# Substitutions in a minibinder against a WbqC-like protein

Target, a WbqC-like protein from Gammaproteobacteria: MKKPQKIAMHQAQYLPWPPFFRKMALADTFVLMDCVQFQKNGLQNRNQINSNNGPLWLTLPVNAKLDEQIKDKVIADKRWKKKHLQSIQSSYGKSTFFHEYFDEIQNIIESANDTLFDINLRFIQFFRKVLSIDNELMLLSDLSITSSKSQLVLDTCIALNASEYLSGEGAKSYLDLEAFEANQIAIQYVGNNTPAYKQMHPAMKHLSLLDWLFQEELDVIKDYIHDPKYN

Starting minibinder: LSLAGRKHMTKAEMVELSRALDPVDVLMFYYKNGLYDVFKRIYDELADMHDAGEPMSPQDRELYHQLVSVQYVVDDRY

The predicted pose of the binder on its target:
């Protein structure tokens, strides 16, 4: 009889949205994918916050070099640090919970080195601490997995002795369900809807966790993050 | 919409697709019909225009917001 072991995995993202952390929190082990190809105009180097004029992109300026892994991607200059801090201050400086988080956000941004992965990992670890996510966090590069796509996910699950894989809905397009079944690994899809909160606009439900943290009691956010029944 | 070996869609057709289907189903449509490269090319073009502050037509603005939602599904692919 195989012990229950839930894993989830995802590429490192910049200032991820709440569903990213909910999937992480529901797993026993979360695998952060550092050794996979960087993809332009996704959430690896950018995310949205609110502003007076609707959603605003915070974009880390990455170099134009093609075919690099996320862990090797370099940030092109340091001007983003001031720009992002000014944008966050402008958007949230009068929010109820601004002072709970802004000093540490500023500290992370100012101390970040010039790699994309460093800033993403520092924020992910900060948000894990804020949200009380204390499960195991691993790097994919530590597992010596060389496969890709569905086989990469399956091999990771096998290496970790998983009984269950917690998947985003975007994986429906490529996961080899028969291969997972053959290895006695169940797939559970985790929904990607954030609950409505004060000042949430329906067209802005894809915003960074920052938007929710600045405007909502942390216990309400934690209830969503840790509730396996939410969906 | 012609299917006679053609692998493209107009922006108007892409807008109508996103009005008709949830983003997950839109993504599946692009994959199943060999149109993912068309989606990615148009999304990258619109995202670059938006980031640069270039003028965008009402159609481009609507399509951009629709394709951002599809890109979020792509970015939730694990």
């Amino acid at each position: 009889m195989k012990k229950p072991q839930k894993i989830a995995m995802h590429q490192a993202q910049y200032l991820p949205w709440p569903p990213f952390f909910r999937k992480m929190a529901l797993a026993d082990t979360f695998v952060l994918m550092d050794c996979v190809q960087f993809q332009k105009n996704g959430l690896q180097n950018r995310n949205q916050i609110n502003s007076n004029n609707g959603p605003l992109w915070l974009t880390l300026p990455v170099n134009a070099k093609l075919d690099e892994q996320i862990k090797d991607k370099v940030i092109a200059d340091k001007r983003w640090k001031k720009k992002h801090l000014q944008s966050i201050q402008s958007s949230y400086g009068k929010s109820t919970f601004f002072h709970e988080y802004f000093d540490e956000i500023q500290n992370i941004i100012e101390s970040a080195n010039d790699t994309l992965f460093d800033i993403n990992l520092r924020f992910i670890q900060f948000f894990r601490k804020v949200l009380s996510i204390d499960n195991e966090l691993m790097l994919l590069s530590d597992l010596s997995i060389t496969s890709s796509k569905s086989q990469l996910v399956l091999d990771t699950c096998i290496a970790l002795n998983a009984s269950e894989y917690l998947s985003g809905e975007g994986a429906k397009s490529y996961l080899d369900l028969e291969a997972f079944e053959a290895n006695q690994i169940a797939i559970q899809y985790v929904g990607n809807n954030t609950p409505a909160y004060k000042q949430m606009h329906p067209a802005m439900k894809h915003l960074s966790l920052l938007d929710w943290l600045f405007q909502e009691e942390l216990d309400v956010i934690k209830d969503y993050i840790h509730d396996p029944k939410y969906n | 919409l012609s299917l006679a070996g053609r692998k493209h869609m107009t922006k108007a057709e892409m807008v109508e697709l996103s009005r008709a289907l949830d983003p997950v189903d839109v993504l599946m449509f692009y994959y199943k019909n060999g149109l993912y490269d068309v989606f990615k090319r148009i999304y990258d073009e619109l995202a670059d225009m938006h980031d640069a502050g270039e003028p965008m037509s009402p159609q481009d603005r609507e399509l951009y917001h629709q394709l951002v939602s599809v890109q979020y599904v792509v970015d939730d692919r694990y």

All structures here, and all calls on whether binding rises, falls or holds, are computed rather than measured.

## Step 1: A4R+M28E+A47T

Binder Met28 (helix 2) rests against target Ser173, Ala47 (helix 3) against target Asn41, and loop residue Ala4 has no lasting contact. Binding-wise, the variant is predicted to be improved, and it becomes the running best.

Thr47 stays against Asn41, Glu28 only grazes Ser173, and Arg4 finds no partner. These contacts do not explain the gain.

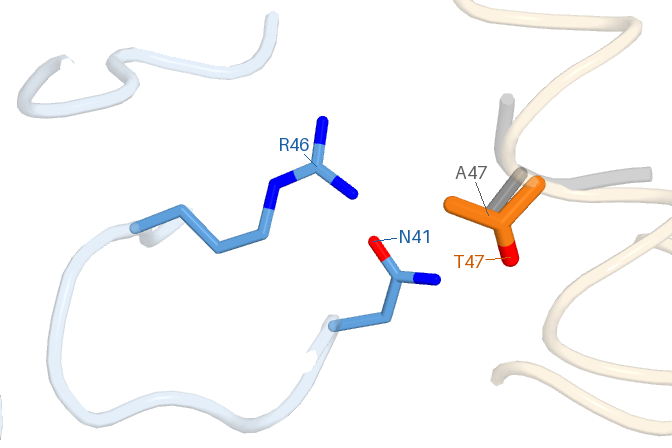
A47T beside target Asn41 and Arg46, with the old side chain in gray, the new one in orange and target residues in blue. The close-ups each come from a single predicted structure, whose polar contacts are dashed; the discussion ignores those that don't recur across predictions.

## Step 2: Y43Q+Y72A+D76S

Binder Tyr43 (helix 3) hydrogen-bonds to the backbone of target Asn41. Tyr72 (helix 4) lies against target Trp17, Leu43 and His206 and bonds to Asn47 and Gln48, while Asp76, in the binder's tail, follows target Gly168 to Gly170. My read on the prediction: probably a large loss in affinity.

Gln43 disengages, Ala72 touches only His206, and Ser76 keeps only a backbone bond to Gly170. The shorter side chains probably cannot reach their partners, and the set is dropped.

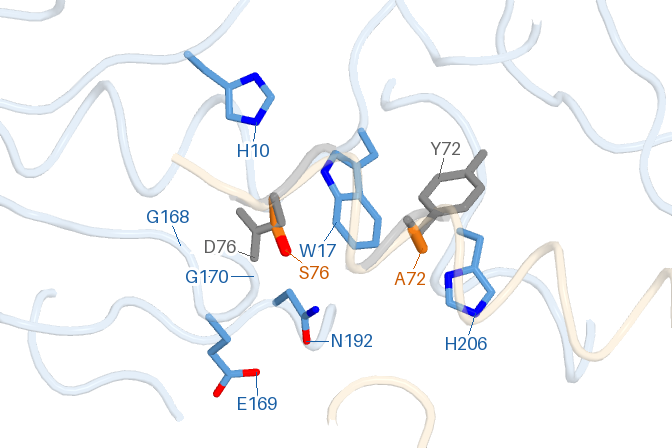
D76S and Y72A with target Trp17, Gly168, Glu169, Gly170 and His206.

## Step 3: Y72R+D75L+R77I

Binder Tyr72 occupies the target's Trp17, Leu43 and His206 patch. Asp75 (helix 4) touches target Leu43 and bonds through its backbone to His10, as tail residue Arg77 does to target Tyr174. In the model, these substitutions severely compromise affinity, and none is kept.

Leu75 and Ile77 preserve those backbone bonds and add nonpolar contact, but Arg72 retains only His206. A charge may suit this largely hydrophobic patch poorly, though its effect is not isolated.

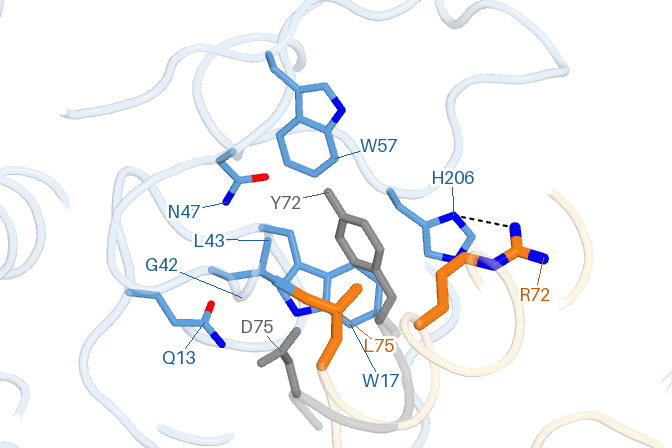
Y72R and D75L with target Trp17, Leu43, Asn47 and His206.

## Step 4: V24W+Y72H

Binder Val24 (helix 2) skims target Glu169, while Tyr72 combines ring packing with bonds to target Asn47 and Gln48. Against the running best, the pair likely loses on predicted binding and is set aside.

Trp24 bonds to the Glu169 backbone and meets target Lys172. His72 holds target Leu43 and His206 but loses Trp17, Asn47 and Gln48, and binder Tyr31 leaves target Ser173. These losses may outweigh what the tryptophan adds.

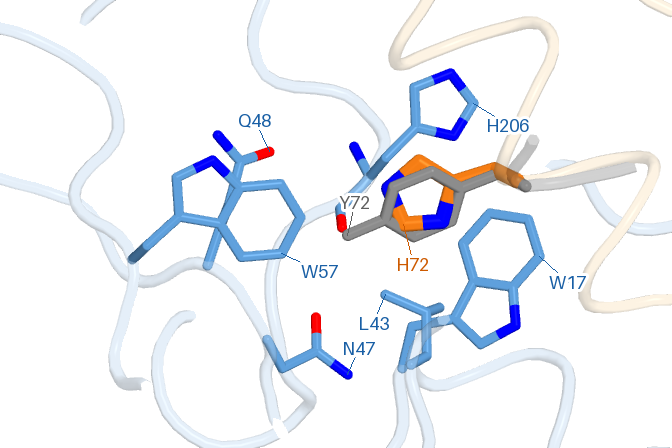
Y72H with target Trp17, Leu43, Asn47, Gln48 and His206.

## Step 5: E54A+R61E+H65Y

Binder Glu54 lies in a loop, Arg61 and His65 in helix 4, and none engages the target steadily. With these substitutions, the computed verdict for binding is improvement, so all are carried forward.

The new residues make no lasting target contact either. An effect on the binder's own fold or charge distribution is conceivable, but the interface offers no explanation.

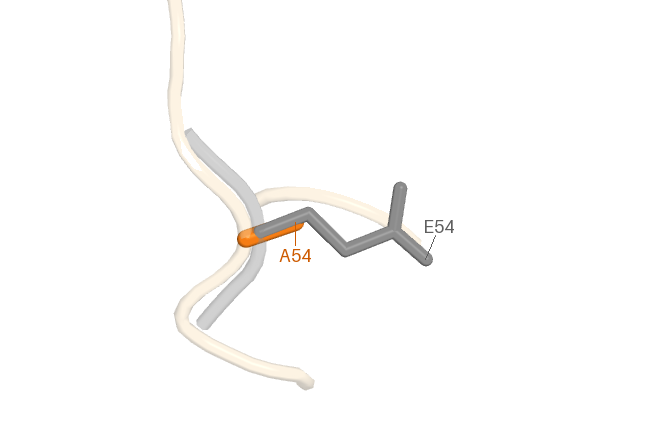
E54A, with no target residue near enough to be drawn.

## Step 6: D76L+Y78F

Binder Asp76 forms a salt bridge with target Lys23. The terminal Tyr78 nestles among target Met9, Gln11, Met33 and Val153. Given D76L+Y78F, the variant is expected to fall far short of the running best in binding.

Leu76 exchanges the salt bridge for contact with target Trp17 and Asn192. Phe78 stays in the pocket but loses a backbone bond to target Gly168. Extra nonpolar surface seems a poor replacement for these polar interactions, and neither substitution is kept.

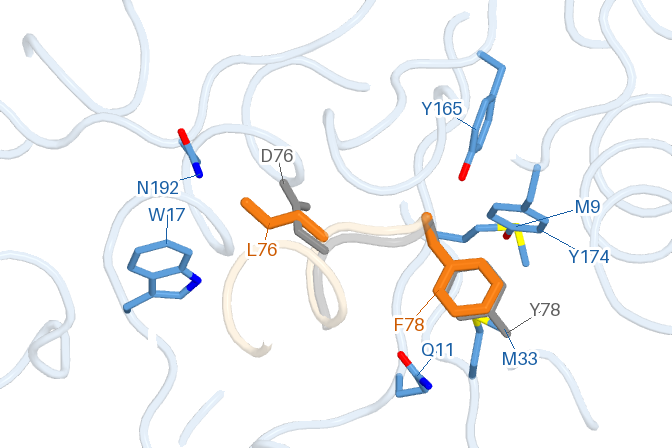
Y78F and D76L with target Met9, Gln11, Trp17, Met33 and Asn192.

## Step 7: A20S+P23A

Binder Ala20 (helix 1) and Pro23 (helix 2) have no regular partner on the target. Binding-wise, the A20S+P23A variant is modelled as improved, and it becomes the running best.

Ser20 and Ala23 also stay off the interface, so contacts cannot account for the result. Replacing the proline might adjust the start of helix 2, but that is conjecture.

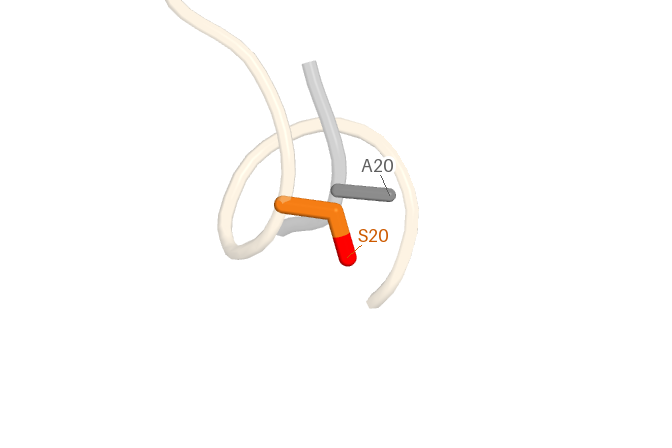
A20S, with no target residue close enough to show.

## Step 8: L27H+Y78K

Binder Leu27 (helix 2) brushes target Gly170, and Tyr78 fills the pocket around target Met9 and Met33. The pair is predicted to compromise affinity and is dropped.

His27 sits more firmly against Gly170. Lys78 remains anchored through its backbone and touches Met33, but loses target Met9, Gln11 and Val153. A slender, charged chain probably fills this pocket less well than a ring.

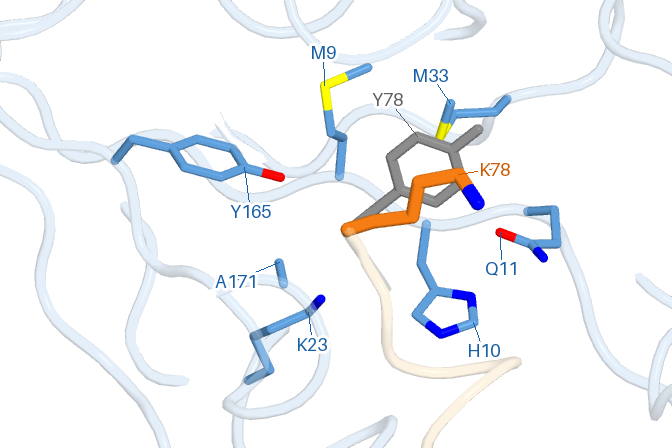
Y78K with target Met9, Gln11, Lys23, Met33 and Tyr165.

## Step 9: S69F+Y72N+D76I

Binder Ser69 (helix 4) just reaches target His206, Tyr72 spans target Trp17, Leu43 and His206, and Asp76 pairs with target Lys23. Against the running best, this set likely loses heavily on computed binding and is discarded.

Phe69 and Asn72 both engage His206, but Asn72 gives up the rest of the tyrosine's site. Ile76 meets target Trp17 and Asn192, losing the salt bridge and the bonds to the Glu169 and Gly170 backbone. More contact with His206 apparently cannot compensate.

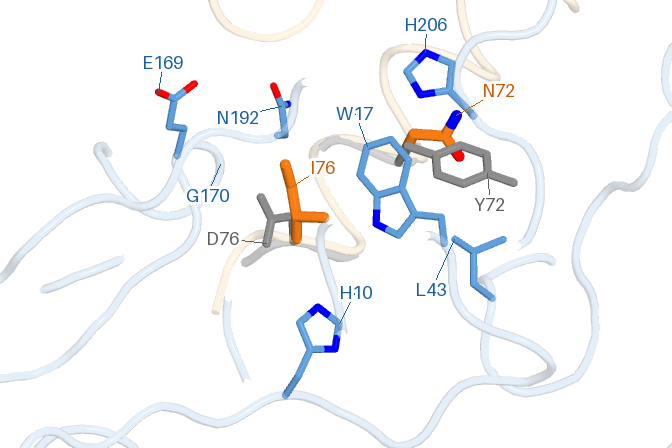
D76I and Y72N with target Trp17, Leu43, Gly170, Asn192 and His206.

## Step 10: V24F+D44N

Binder Val24 now rests against target Glu169, and Asp44 (helix 3) hydrogen-bonds to target Asn41. If V24F+D44N is introduced, the predicted verdict for binding is severe impairment, so the running best stands.

Phe24 adds contact with target Gly170, and Asn44 still bonds to Asn41. Elsewhere, binder Tyr31 leaves target Ser173, binder Lys40 releases target Lys40, and binder Asp75 loses its backbone bond to target Gln11. The added bulk or missing charge may shift how the binder sits, since local contacts do not explain the drop.

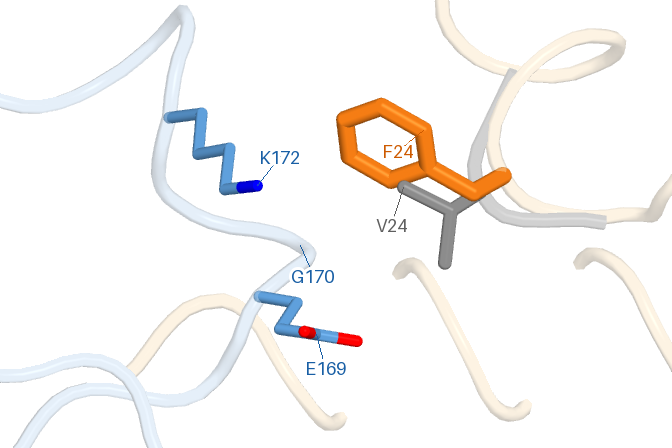
V24F with target Glu169, Gly170 and Lys172.

## Step 11: L27R+Y72H+V73A

Binder Leu27 and Val73 (helix 4) lightly touch target Gly170, the latter also Asn192, while Tyr72 bonds to target Asn47 and Gln48. Given these substitutions, the variant is expected to fall short of the running best in binding, and it is not kept.

Arg27 bonds to target Gly170 and Ser173, and Ala73 loses contact. His72 keeps the tyrosine's packing this time but not its hydrogen bonds, hinting that a ring alone is insufficient. Contacts lost at binder Val24, Tyr31 and Thr47 may also contribute.

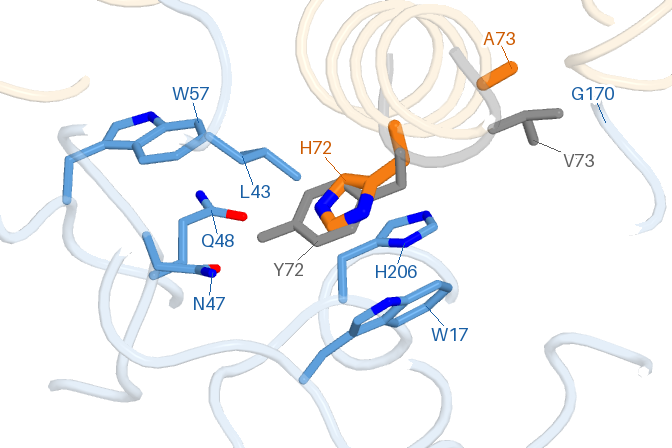
Y72H and V73A with target Trp17, Leu43, Asn47, Gly170 and His206.

## Step 12: D51E+Y64L+S69L

Binder Asp51 (helix 3) forms a salt bridge with target Arg46, Tyr64 (helix 4) hydrogen-bonds to target Trp57, and Ser69 grazes target His206. My read on the model: probably a loss in affinity, leaving the running best in place.

Glu51 preserves the bridge and Leu69 leans on His206, but Leu64 disengages. Binder Tyr72 and Asp75 also lose bonds to target Gln48 and Gln44, respectively. The thinner hydrogen-bond network as a whole is a plausible cause.

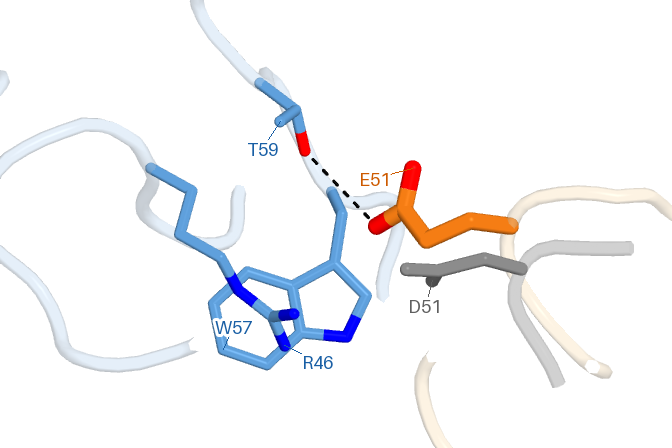
D51E with target Arg46, Trp57 and Thr59.

## Step 13: T47H+R77I

Binder Thr47 touches target Asn41, while Arg77 bonds to target Gln39 and, through its backbone, to Tyr174. The pair is computed to compromise affinity sharply and is dropped.

His47 extends to target Arg46 and Trp57. Ile77 keeps the backbone bond but loses Gln39, and binder Asp75 stops bonding to target Gln11. Losing the arginine's polar reach may be responsible, or the larger histidine may displace the binder.

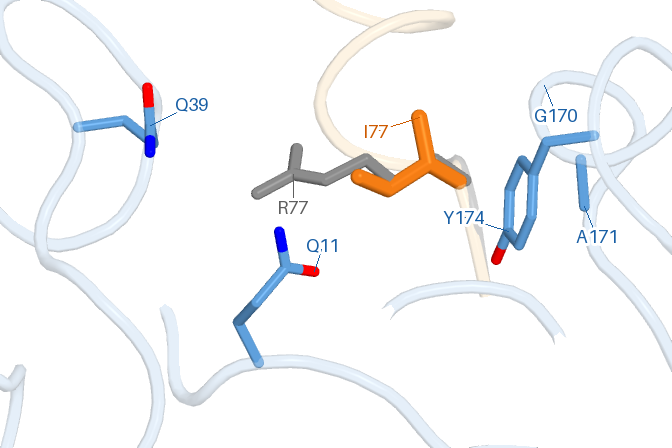
R77I with target Gln11, Gln39, Gly170 and Tyr174.

## Step 14: K40L+D76A+R77N

Binder Lys40 (helix 3) bonds to the backbone of target Lys40. In the tail, Asp76 pairs with target Lys23 and Arg77 with target Gln39. Against the running best, the set likely loses by a wide margin on predicted binding and is discarded.

All these side-chain interactions vanish, although Ala76 and Asn77 retain backbone bonds to target Gly170 and Tyr174. This suggests that backbone pairing alone does not secure the tail.

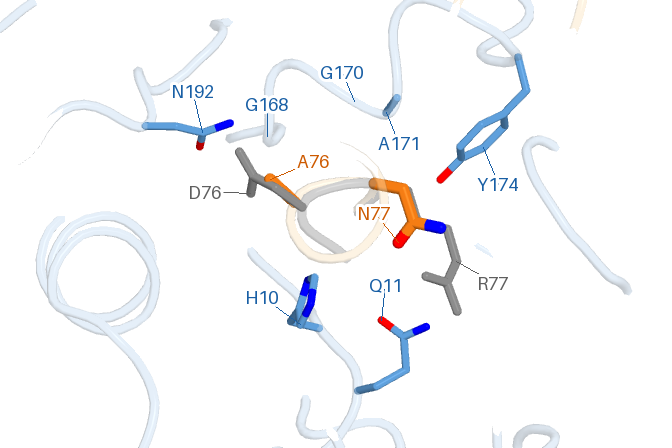
D76A and R77N with target Gly168, Gly170, Tyr174 and Asn192.

## Step 15: Y64N+Y72Q

Binder Tyr64 bonds to target Trp57, and Tyr72 covers target Trp17, Leu43 and His206 while bonding to Asn47 and Gln48. If Y64N+Y72Q is introduced, the computed verdict for binding is essentially no change, and the running best is retained.

Asn64 only skims Trp57, so that bond appears dispensable here. Gln72 covers the same patch as tyrosine and bonds to Asn47, Trp17 and the His206 backbone. It is the only replacement tried that keeps Asn47, suggesting that reach and hydrogen bonding matter more than aromaticity. New contacts from binder Asp48, His50 and Tyr65 may also compensate.

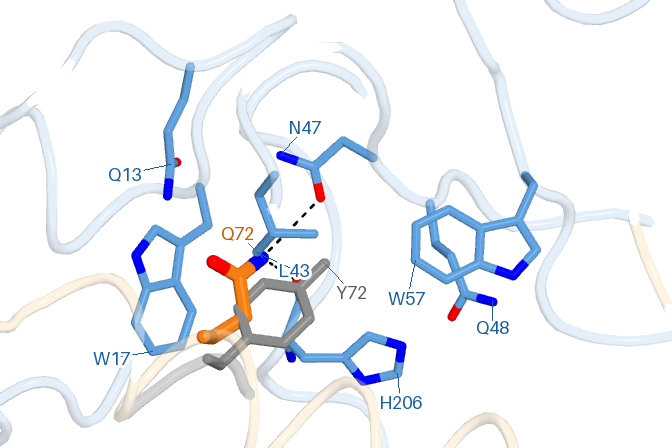
Y72Q with target Trp17, Leu43, Asn47, Gln48 and His206.

## The final design and what the predictions favor

The overall best comes from step 7, carries A4R+A20S+P23A+M28E+A47T+E54A+R61E+H65Y, and is predicted to bind far better than the start. Its modelled interface is confident, though most of its substitutions lie outside it and their benefit is unexplained.

Final sequence: LSLRGRKHMTKAEMVELSRSLDAVDVLEFYYKNGLYDVFKRIYDELTDMHDAGAPMSPQDEELYYQLVSVQYVVDDRY

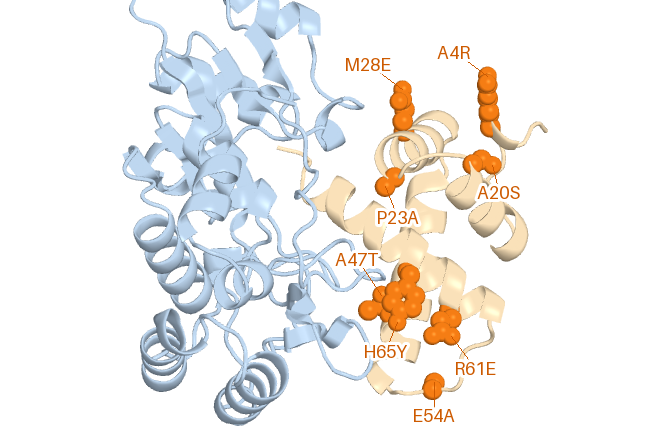
The final complex, with the target in pale blue, the binder in pale orange and side chains that differ from the start as orange spheres.

Because substitutions always come in groups, preferences at single positions are inferences. Above all, the predictions favor preserving the end of helix 4 and the tail. Binder position 72 suits tyrosine, or possibly glutamine, covering target Trp17, Leu43 and His206 while bonding to Asn47. Asp75 bonds to target Gln11 and Gln44, Asp76 offers a carboxylate to target Lys23, Arg77 a long donor to target Gln39, and Tyr78 a ring to the target's Met9, Met33 and Val153 pocket.

The favored design also keeps a polar face on helix 3, with Tyr43, Asp44 and Thr47 around target Asn41, and acidic Asp48 and Asp51 opposite target Lys40 and Arg46.

The predictions argue against removing the charge at binder position 76 or 77, since every such variant fares far worse. They also disfavor variants with a residue at 72 that misses target Asn47, lysine at 78, bulky side chains at 24 or 69, or histidine or arginine at 27, even where these add contacts.